Nanobody edits against a Paraburkholderia NIPSNAP family protein

The target was a NIPSNAP family protein from Paraburkholderia, with this sequence: MIYELRQYTPNPEKESIMRERFLKTLPLFEKHGLTLVFATNPVEDPRQLWYVLSFESEPARVAAWAAFLADPEWLEIKKQSEVGGPVLQEIKKSILAGDSAVAEALAASK

The starting nanobody, numbered sequentially along its chain, was: QVQLVESGGGLVQPGGSLRLSCAASGFTFDFELMGWFRQDPGKEREFVAALPVETGTKAYADSVKGRFTISRDNAKNTLYLQMNNPKPEDTAVYYCARFPSSLSDGKGDEESYWGQGTQVTVSS

Modelled complex:
């Protein structure tokens, strides 16, 4: 199990567009095997969007991203969102090695 | 300026082999992901294979696993697709693609880049 933390900072006045675009992309994430674990806002900067994806393996992560990024529906969503200019100022990404013991403990506590 | 130029397409018999090349220029080795896609007329573009720039972890569509191999020659800045035992359903235009890296902190909406495509026809 591999996790990917993504932290988005929107450009000024683009936070609503960022969130709307993200919501439109969720069905495409599901279609291509990008499993959303959670999405939230940091308390100290609620303009940001933080979310975690999970994948069964690194080959699965590579295939899922490649398929999603090539999807013409995603390309159209991105194009429309950027009519007024770029939406994101910054993306930070962390690929996390899955500790199945920690992940299982977290799932069991719910 | 990113450029991707595919070559090596053509007619191949079932059970034969063909090697596609994608010559790449205008980007650095810190880009995360390159891949091969294919498209028949009137159909959506289909994932074939992908390779991260910095690792050897390869990914394949189930339909080509065991028959196609993706590889890269860093000295030539070239991505390859070795197509062994092709079938008539593998007939398509094959595109090389380079996807924006999420490795570069501080970068937002980078563009994906695609080559012009090369036709592969597997005789029936």
């Amino acid at each position: 199990m591999i996790y990917e933390l993504r932290q988005y900072t929107p450009n000024p006045e683009k936070e609503s567009i960022m969130r709307e675009r993200f919501l439109k992309t969720l069905p495409l994430f599901e279609k291509h095997g990008l499993t959303l674990v959670f999405a939230t806002n940091p308390v100290e900067d609620p303009r940001q969007l933080w979310y975690v994806l999970s994948f069964e393996s690194e080959p699965a992560r590579v295939a899922a991203w490649a398929a999603f990024l090539a999807d013409p529906e995603w390309l159209e969503i991105k194009k429309q969102s950027e009519v007024g200019g770029p939406v994101l100022q910054e993306i930070k990404k962390s690929i996390l090695a899955g500790d199945s013991a920690v992940a299982e403990a977290l799932a069991a506590s719910k | 300026q990113v450029q991707l130029v595919e070559s090596g397409g053509g007619l191949v018999q079932p059970g034969g082999s063909l090697r596609l090349s994608c010559a790449a220029s205008g980007f650095t080795f810190d880009f995360e992901l390159m891949g091969w896609f294919r498209q028949d007329p009137g159909k959506e573009r289909e994932f074939v294979a992908a390779l991260p720039v910095e690792t050897g972890t390869k990914a394949y569509a189930d339909s080509v696993k065991g028959r196609f191999t993706i590889s890269r020659d860093n000295a030539k800045n070239t991505l390859y697709l070795q197509m062994n035992n092709p079938k008539p359903e593998d007939t398509a235009v094959y595109y090389c693609a380079r996807f924006p890296s999420s490795l570069s902190d501080g970068k937002g909406d980078e563009e994906s880049y695609w080559g012009q495509g090369t036709q592969v026809t597997v005789s029936s």

All structures and binding effects described here were computed, and none has been measured in an experiment.

With the starting design as the reference, the first step was K107S in CDR3, where the lysine only grazed target Q89. The modelled interaction stayed about the same, and the edit was dropped. S107 made a backbone-to-backbone hydrogen bond with Q89, but binder D109 lost contacts, including its salt bridge to target R21, so gain and loss may have cancelled.

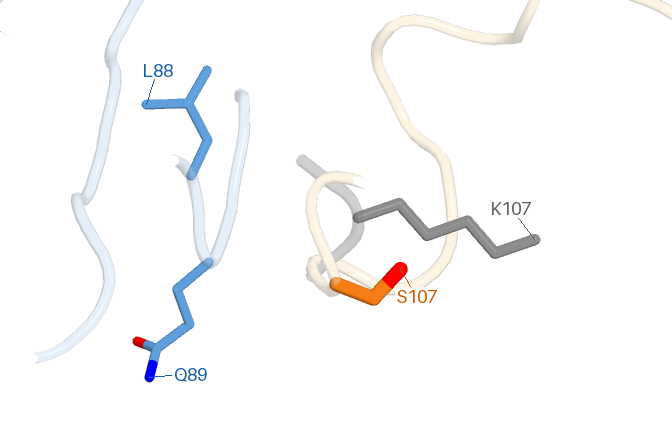
K107S near target L88 and Q89, with the old binder laid onto the new pose, the old side chain in gray, the new one in orange and target residues in blue. Dashes in these pictures mark polar contacts in a single prediction; the text counts only contacts that most of the models share.

D109Y replaced that CDR3 aspartate, which paired with target R21, hydrogen bonded to the backbone of V87 and L88, and lay against L88 and the like-charged E82. Predicted binding hardly moved, and the reference was kept. Y109 found no lasting contact. Perhaps repulsion from E82 had been offsetting much of what the aspartate contributed.

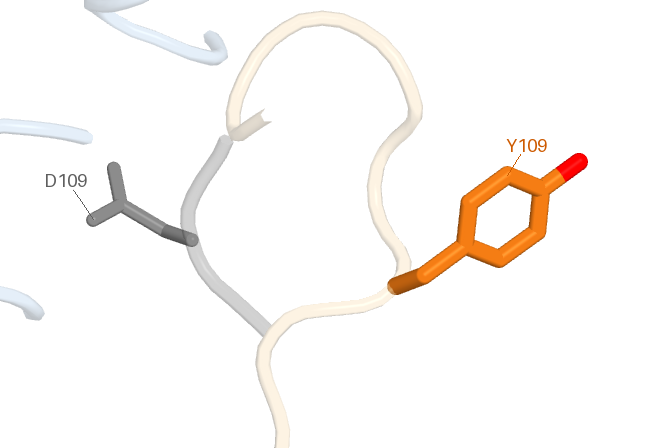
D109Y, with the old binder laid onto the new pose and no target residue near enough to draw.

In CDR2, A50S added a hydroxyl to an alanine that lightly touched target V62 and A66. The modelled interaction became far weaker, and the edit was rejected. The variant could not be placed reliably on the target, leaving no contacts to interpret, but a polar group would plausibly sit poorly against these nonpolar helix residues.

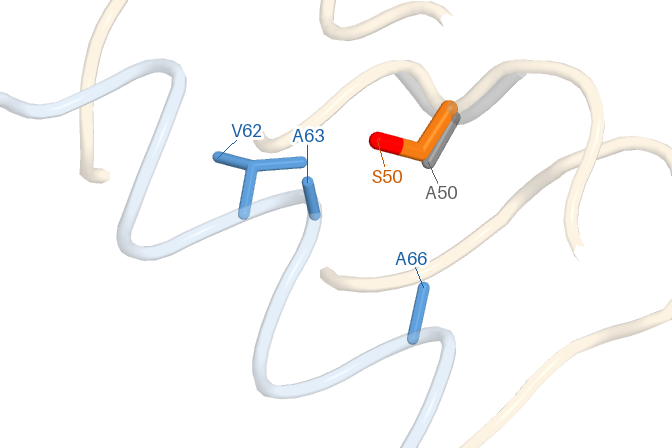
A50S laid onto the earlier design's pose, with target V62, A63 and A66.

A50I put a branched hydrocarbon in place of the same alanine, facing target V62 and A66. This too greatly weakened the modelled interaction, gave no dependable pose and was discarded. Polarity alone therefore could not explain the position. Serine and isoleucine are both larger than alanine, which suggested a shortage of room, either at the interface or within the nanobody.

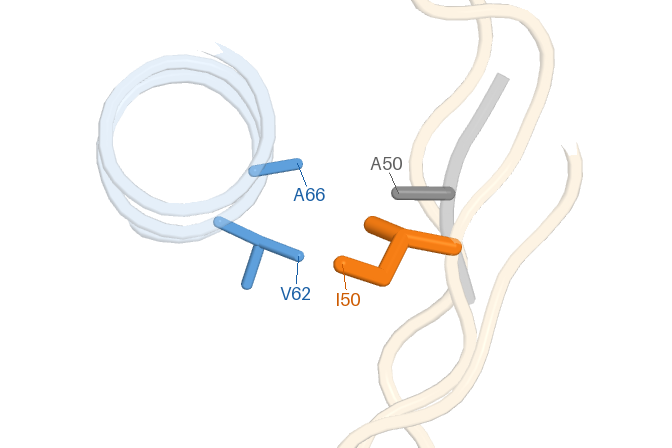
A50I beside target V62 and A66.

Next came L33S in CDR1, whose leucine rested against target W65 and A66. Predicted binding fell steeply, so the leucine stayed. No convincing complex emerged with serine, probably because so short and polar a side chain could not replace the hydrophobic cover over the tryptophan.

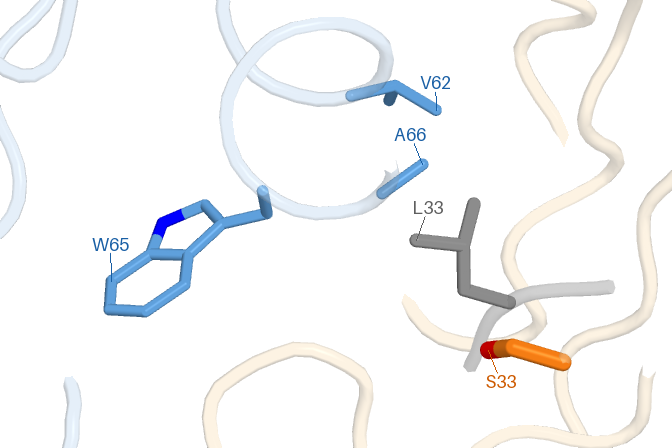
L33S with target V62, W65 and A66.

D105P changed a CDR3 aspartate that had no persistent contact with the target. The modelled interaction got stronger, and this variant became the reference. The proline made no lasting contact either. Elsewhere, binder E54 gained a salt bridge to target R61, while binder S102 stopped leaning on target K93. Proline restricts the backbone and may have steadied the loop in a useful shape, though the local contacts did not explain the gain.

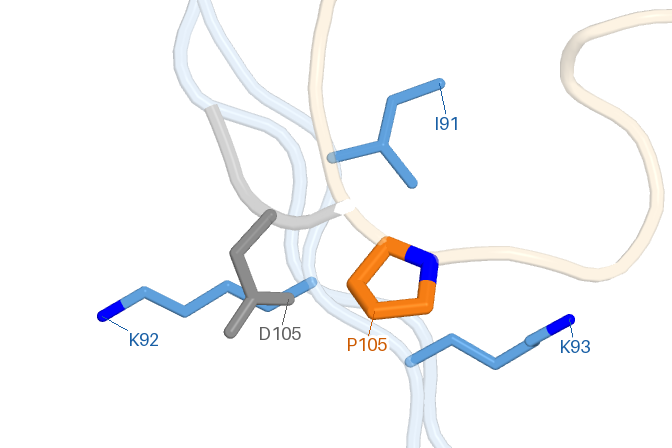
D105P near target I91, K92 and K93.

On that background, P52D replaced a CDR2 proline lying against target V62. The edit strengthened the modelled interaction and was carried forward, making D105P+P52D the reference. D52 stayed against V62 and formed salt bridges with target R61 and K93, so a short carboxylate within reach of both basic residues was the likely benefit. Binder T57 also settled against V62, and binder L103 against target L88 and Q89, while the bridges from binder E54 to R61 and from binder D109 to R21 were lost.

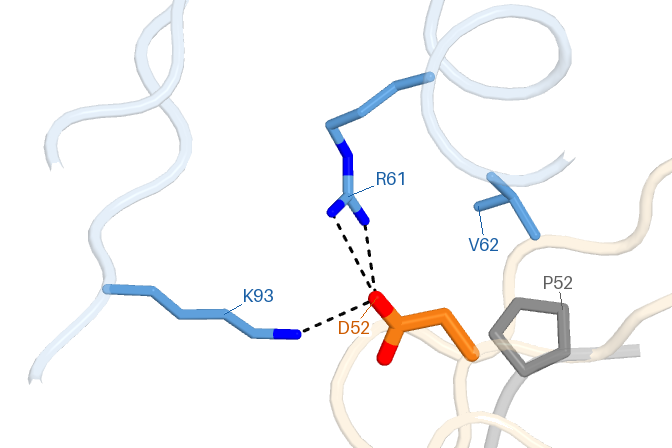
P52D with target R61, V62 and K93.

K58T shortened a CDR2 lysine that just brushed target P59. There was little change in predicted binding, and the edit was not retained. Threonine touched P59 just as lightly, as would be expected of a peripheral position, and binder D52 now lay near the like-charged target E58.

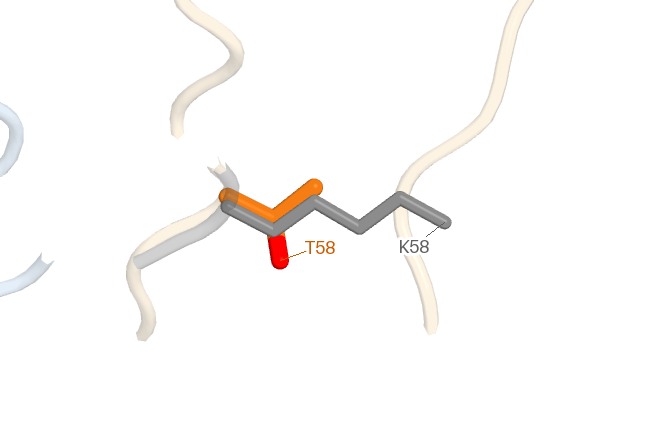
K58T, with no target residue close enough to be shown.

L103N altered a CDR3 leucine that lay along target L88, Q89, E90 and I91 and shared a backbone hydrogen bond with I91. The modelled interaction held roughly level, and the reference stood. Asparagine gave up the packing but hydrogen bonded to the I91 backbone, and binder S102 moved against I91. Target K93 exchanged binder D52 and E54 for binder E32 as its salt-bridge partner. These replacements may have made up for the losses.

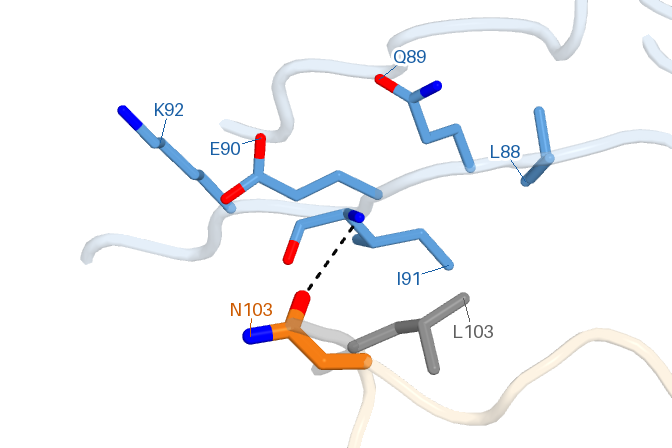
L103N alongside target residues L88 through K92.

Farther along CDR3, S112F enlarged a serine in glancing contact with target L69 and L75. The result was a weaker modelled interaction, and the edit was set aside. The ring did lie against L75, but binder F99 lost touch with target A70, and target K93 again traded binder D52 and E54 for E32. The extra bulk may have disturbed the neighboring fit, although similar shifts had accompanied L103N without a penalty.

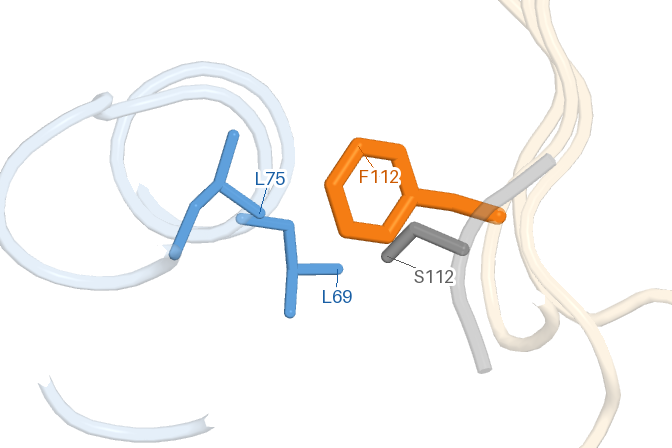
S112F with target L69 and L75.

E54D trimmed a methylene from the CDR2 glutamate that lay against target K93 and formed a salt bridge with it. Predicted binding was essentially unchanged, and glutamate was retained. The aspartate, apparently too short, had no stable target contact. The bridge seemed dispensable, perhaps because binder D52 also paired with K93.

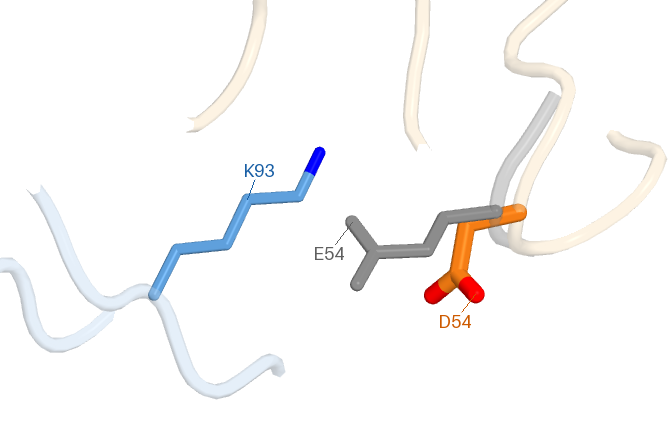
E54D and target K93.

L103S returned to the leucine spanning target L88 to I91. Again the modelled interaction was about as strong as the reference's, which stayed in place. Serine held no regular contact, and binder S101 lost its backbone hydrogen bond to target R6. Binder E32 took over from D52 at target K93, and binder D109 gained a backbone hydrogen bond to target K78, suggesting that the loops could find alternative contacts.

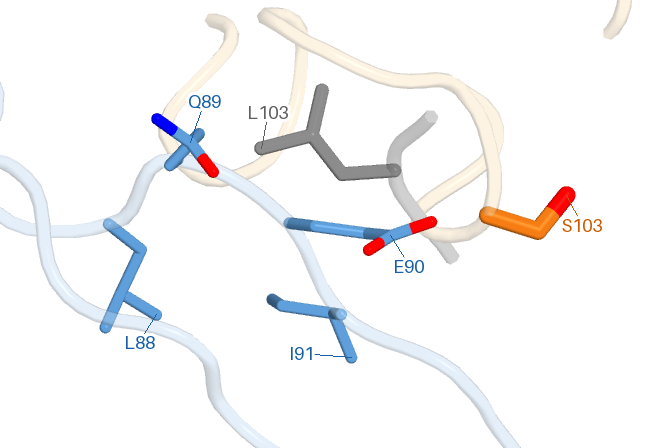
L103S with target L88, Q89, E90 and I91.

S101H replaced a CDR3 serine that hydrogen bonded to target K93 and, through its backbone, to R6. It made no appreciable difference to predicted binding and was not adopted. Histidine preserved those bonds, added one to target W65, and nestled against W65 and K93, while binder D52 came away from target V62. The site evidently had room for a ring, but the added contacts brought no net return.

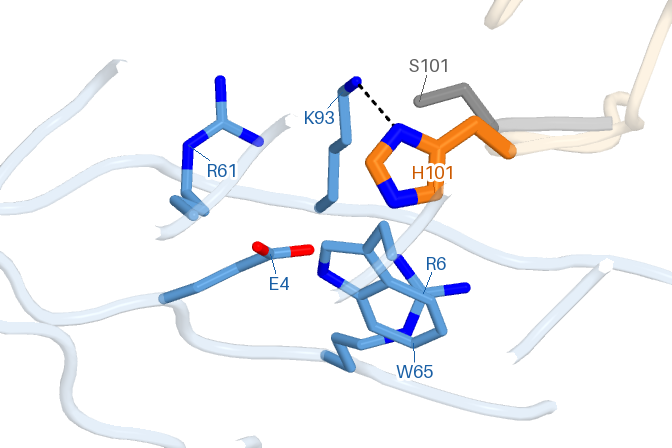
S101H among target E4, R6, R61, W65 and K93.

A59R introduced a long, charged side chain where a CDR2 alanine sat against target P59, V62 and A63. The modelled interaction weakened drastically, and the edit was rejected. No trustworthy binding pose was found. The alanine's methyl group fitted closely against the helix, and arginine most likely could not be accommodated there.

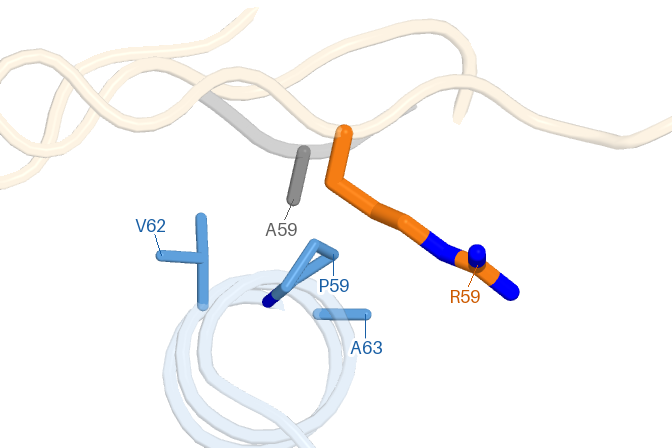
A59R facing target P59, V62 and A63.

F99Y added a hydroxyl to the CDR3 phenylalanine that covered target L69 and A70. Predicted binding weakened, so phenylalanine remained. Tyrosine still touched L69 and hydrogen bonded to the backbone of target A66, but no longer covered A70. Binder S101 also lost its bonds to target R6 and K93, and binder L103 left target L88. Making room for the hydroxyl may have displaced the loop at a cost greater than the new bond repaid.

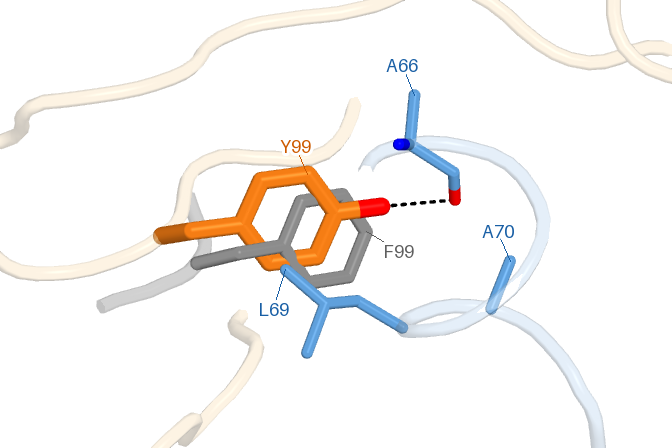
F99Y with target A66, L69 and A70.

L51M exchanged a CDR2 leucine in marginal contact with target V62 for another hydrophobic residue. The modelled interaction neither gained nor lost much, and the reference was unchanged. Methionine likewise only skimmed V62, consistent with a minor role at the interface. Binder E110 picked up contact with target I91, while binder D52 lost its contact with V62.

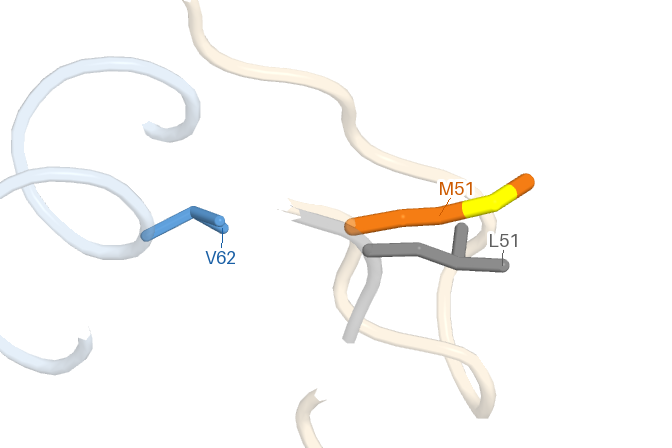
L51M near target V62.

L103H placed an imidazole where the leucine ran along target L88 to I91. Predicted binding came out much as before, and the edit was not kept. The pose shifted and histidine had no sustained contact, while binder E32 replaced D52 at target K93 and framework E44 paired with target K31. With asparagine, serine and histidine all tolerated, the leucine's extensive contacts appeared to be replaceable.

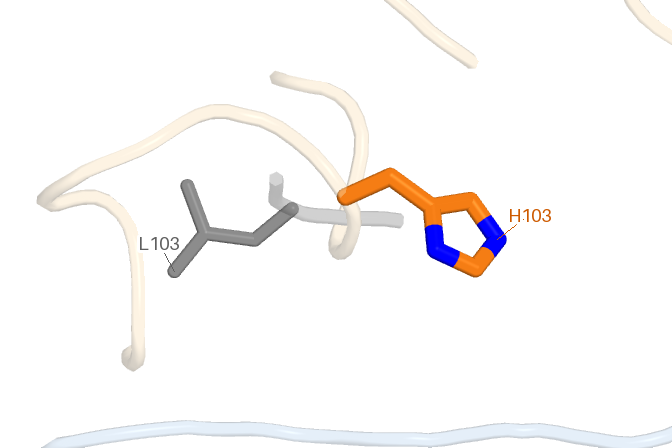
L103H, with the old binder laid onto the new pose and no target residue within drawing range.

K58M removed the charge from the CDR2 lysine at the edge of target P59. The modelled interaction remained comparable, and the reference was retained. Like threonine, methionine scarcely met P59, and binder D52 again lay near target E58. Neither the length nor the charge of this side chain seemed to matter much.

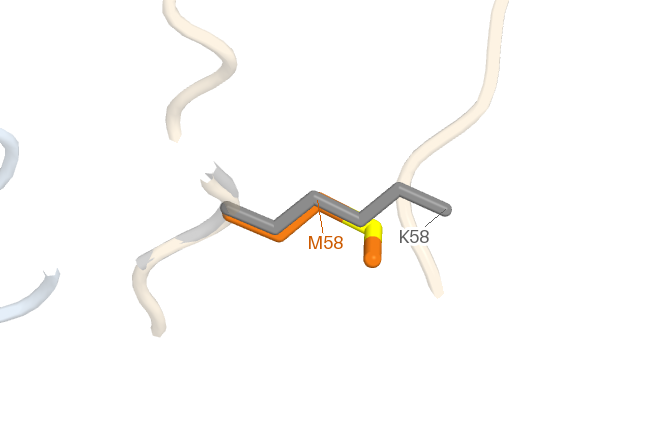
K58M, with no target residue near enough to appear.

The best design overall was P52D+D105P, predicted to bind far more strongly than the starting nanobody, with moderate confidence in its modelled interface. Its sequence was: QVQLVESGGGLVQPGGSLRLSCAASGFTFDFELMGWFRQDPGKEREFVAALDVETGTKAYADSVKGRFTISRDNAKNTLYLQMNNPKPEDTAVYYCARFPSSLSPGKGDEESYWGQGTQVTVSS

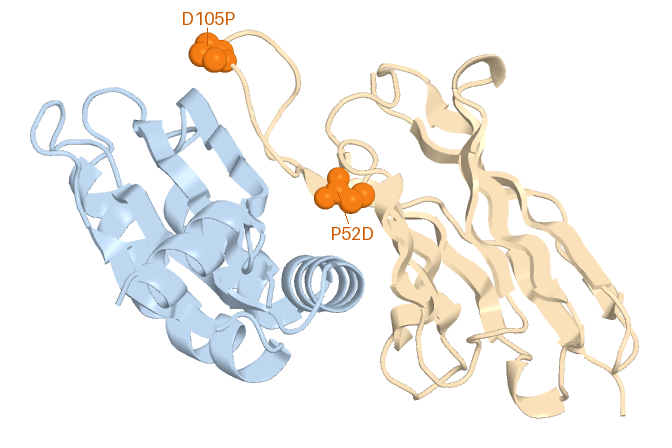
The whole final complex, with the target in pale blue, the binder in pale orange and the side chains that differ from the start as orange spheres.

Taken together, the predictions favored a close, nonpolar fit over the target helix running through P59, V62, A63, W65, A66, L69 and A70. On the binder, that meant leucine at 33, alanine at 50 and 59, and phenylalanine at 99. Framework F37, F47 and W114 completed this face but were never edited. Beside it, the predictions favored aspartate at binder 52, within reach of target R61 and K93, and proline at binder 105, which in the final model lay against target Q89 and E90. Binder E110 and E111 paired with target R21 and K78 respectively, though both sat near the acidic E82 and their value was not tested.

The changes to avoid, by these predictions, were anything tried that was larger than alanine at binder 50 or 59, a small polar residue at 33, an added hydroxyl at 99 and a bulky ring at 112. Binder positions 51, 54, 58, 101 and 103, and in the starting design 107 and 109, accepted the substitutions tried without a clear gain. Contacts along the target's L88 to I91 strand appeared negotiable, whereas the snug fit against the helix was what the models most favored preserving.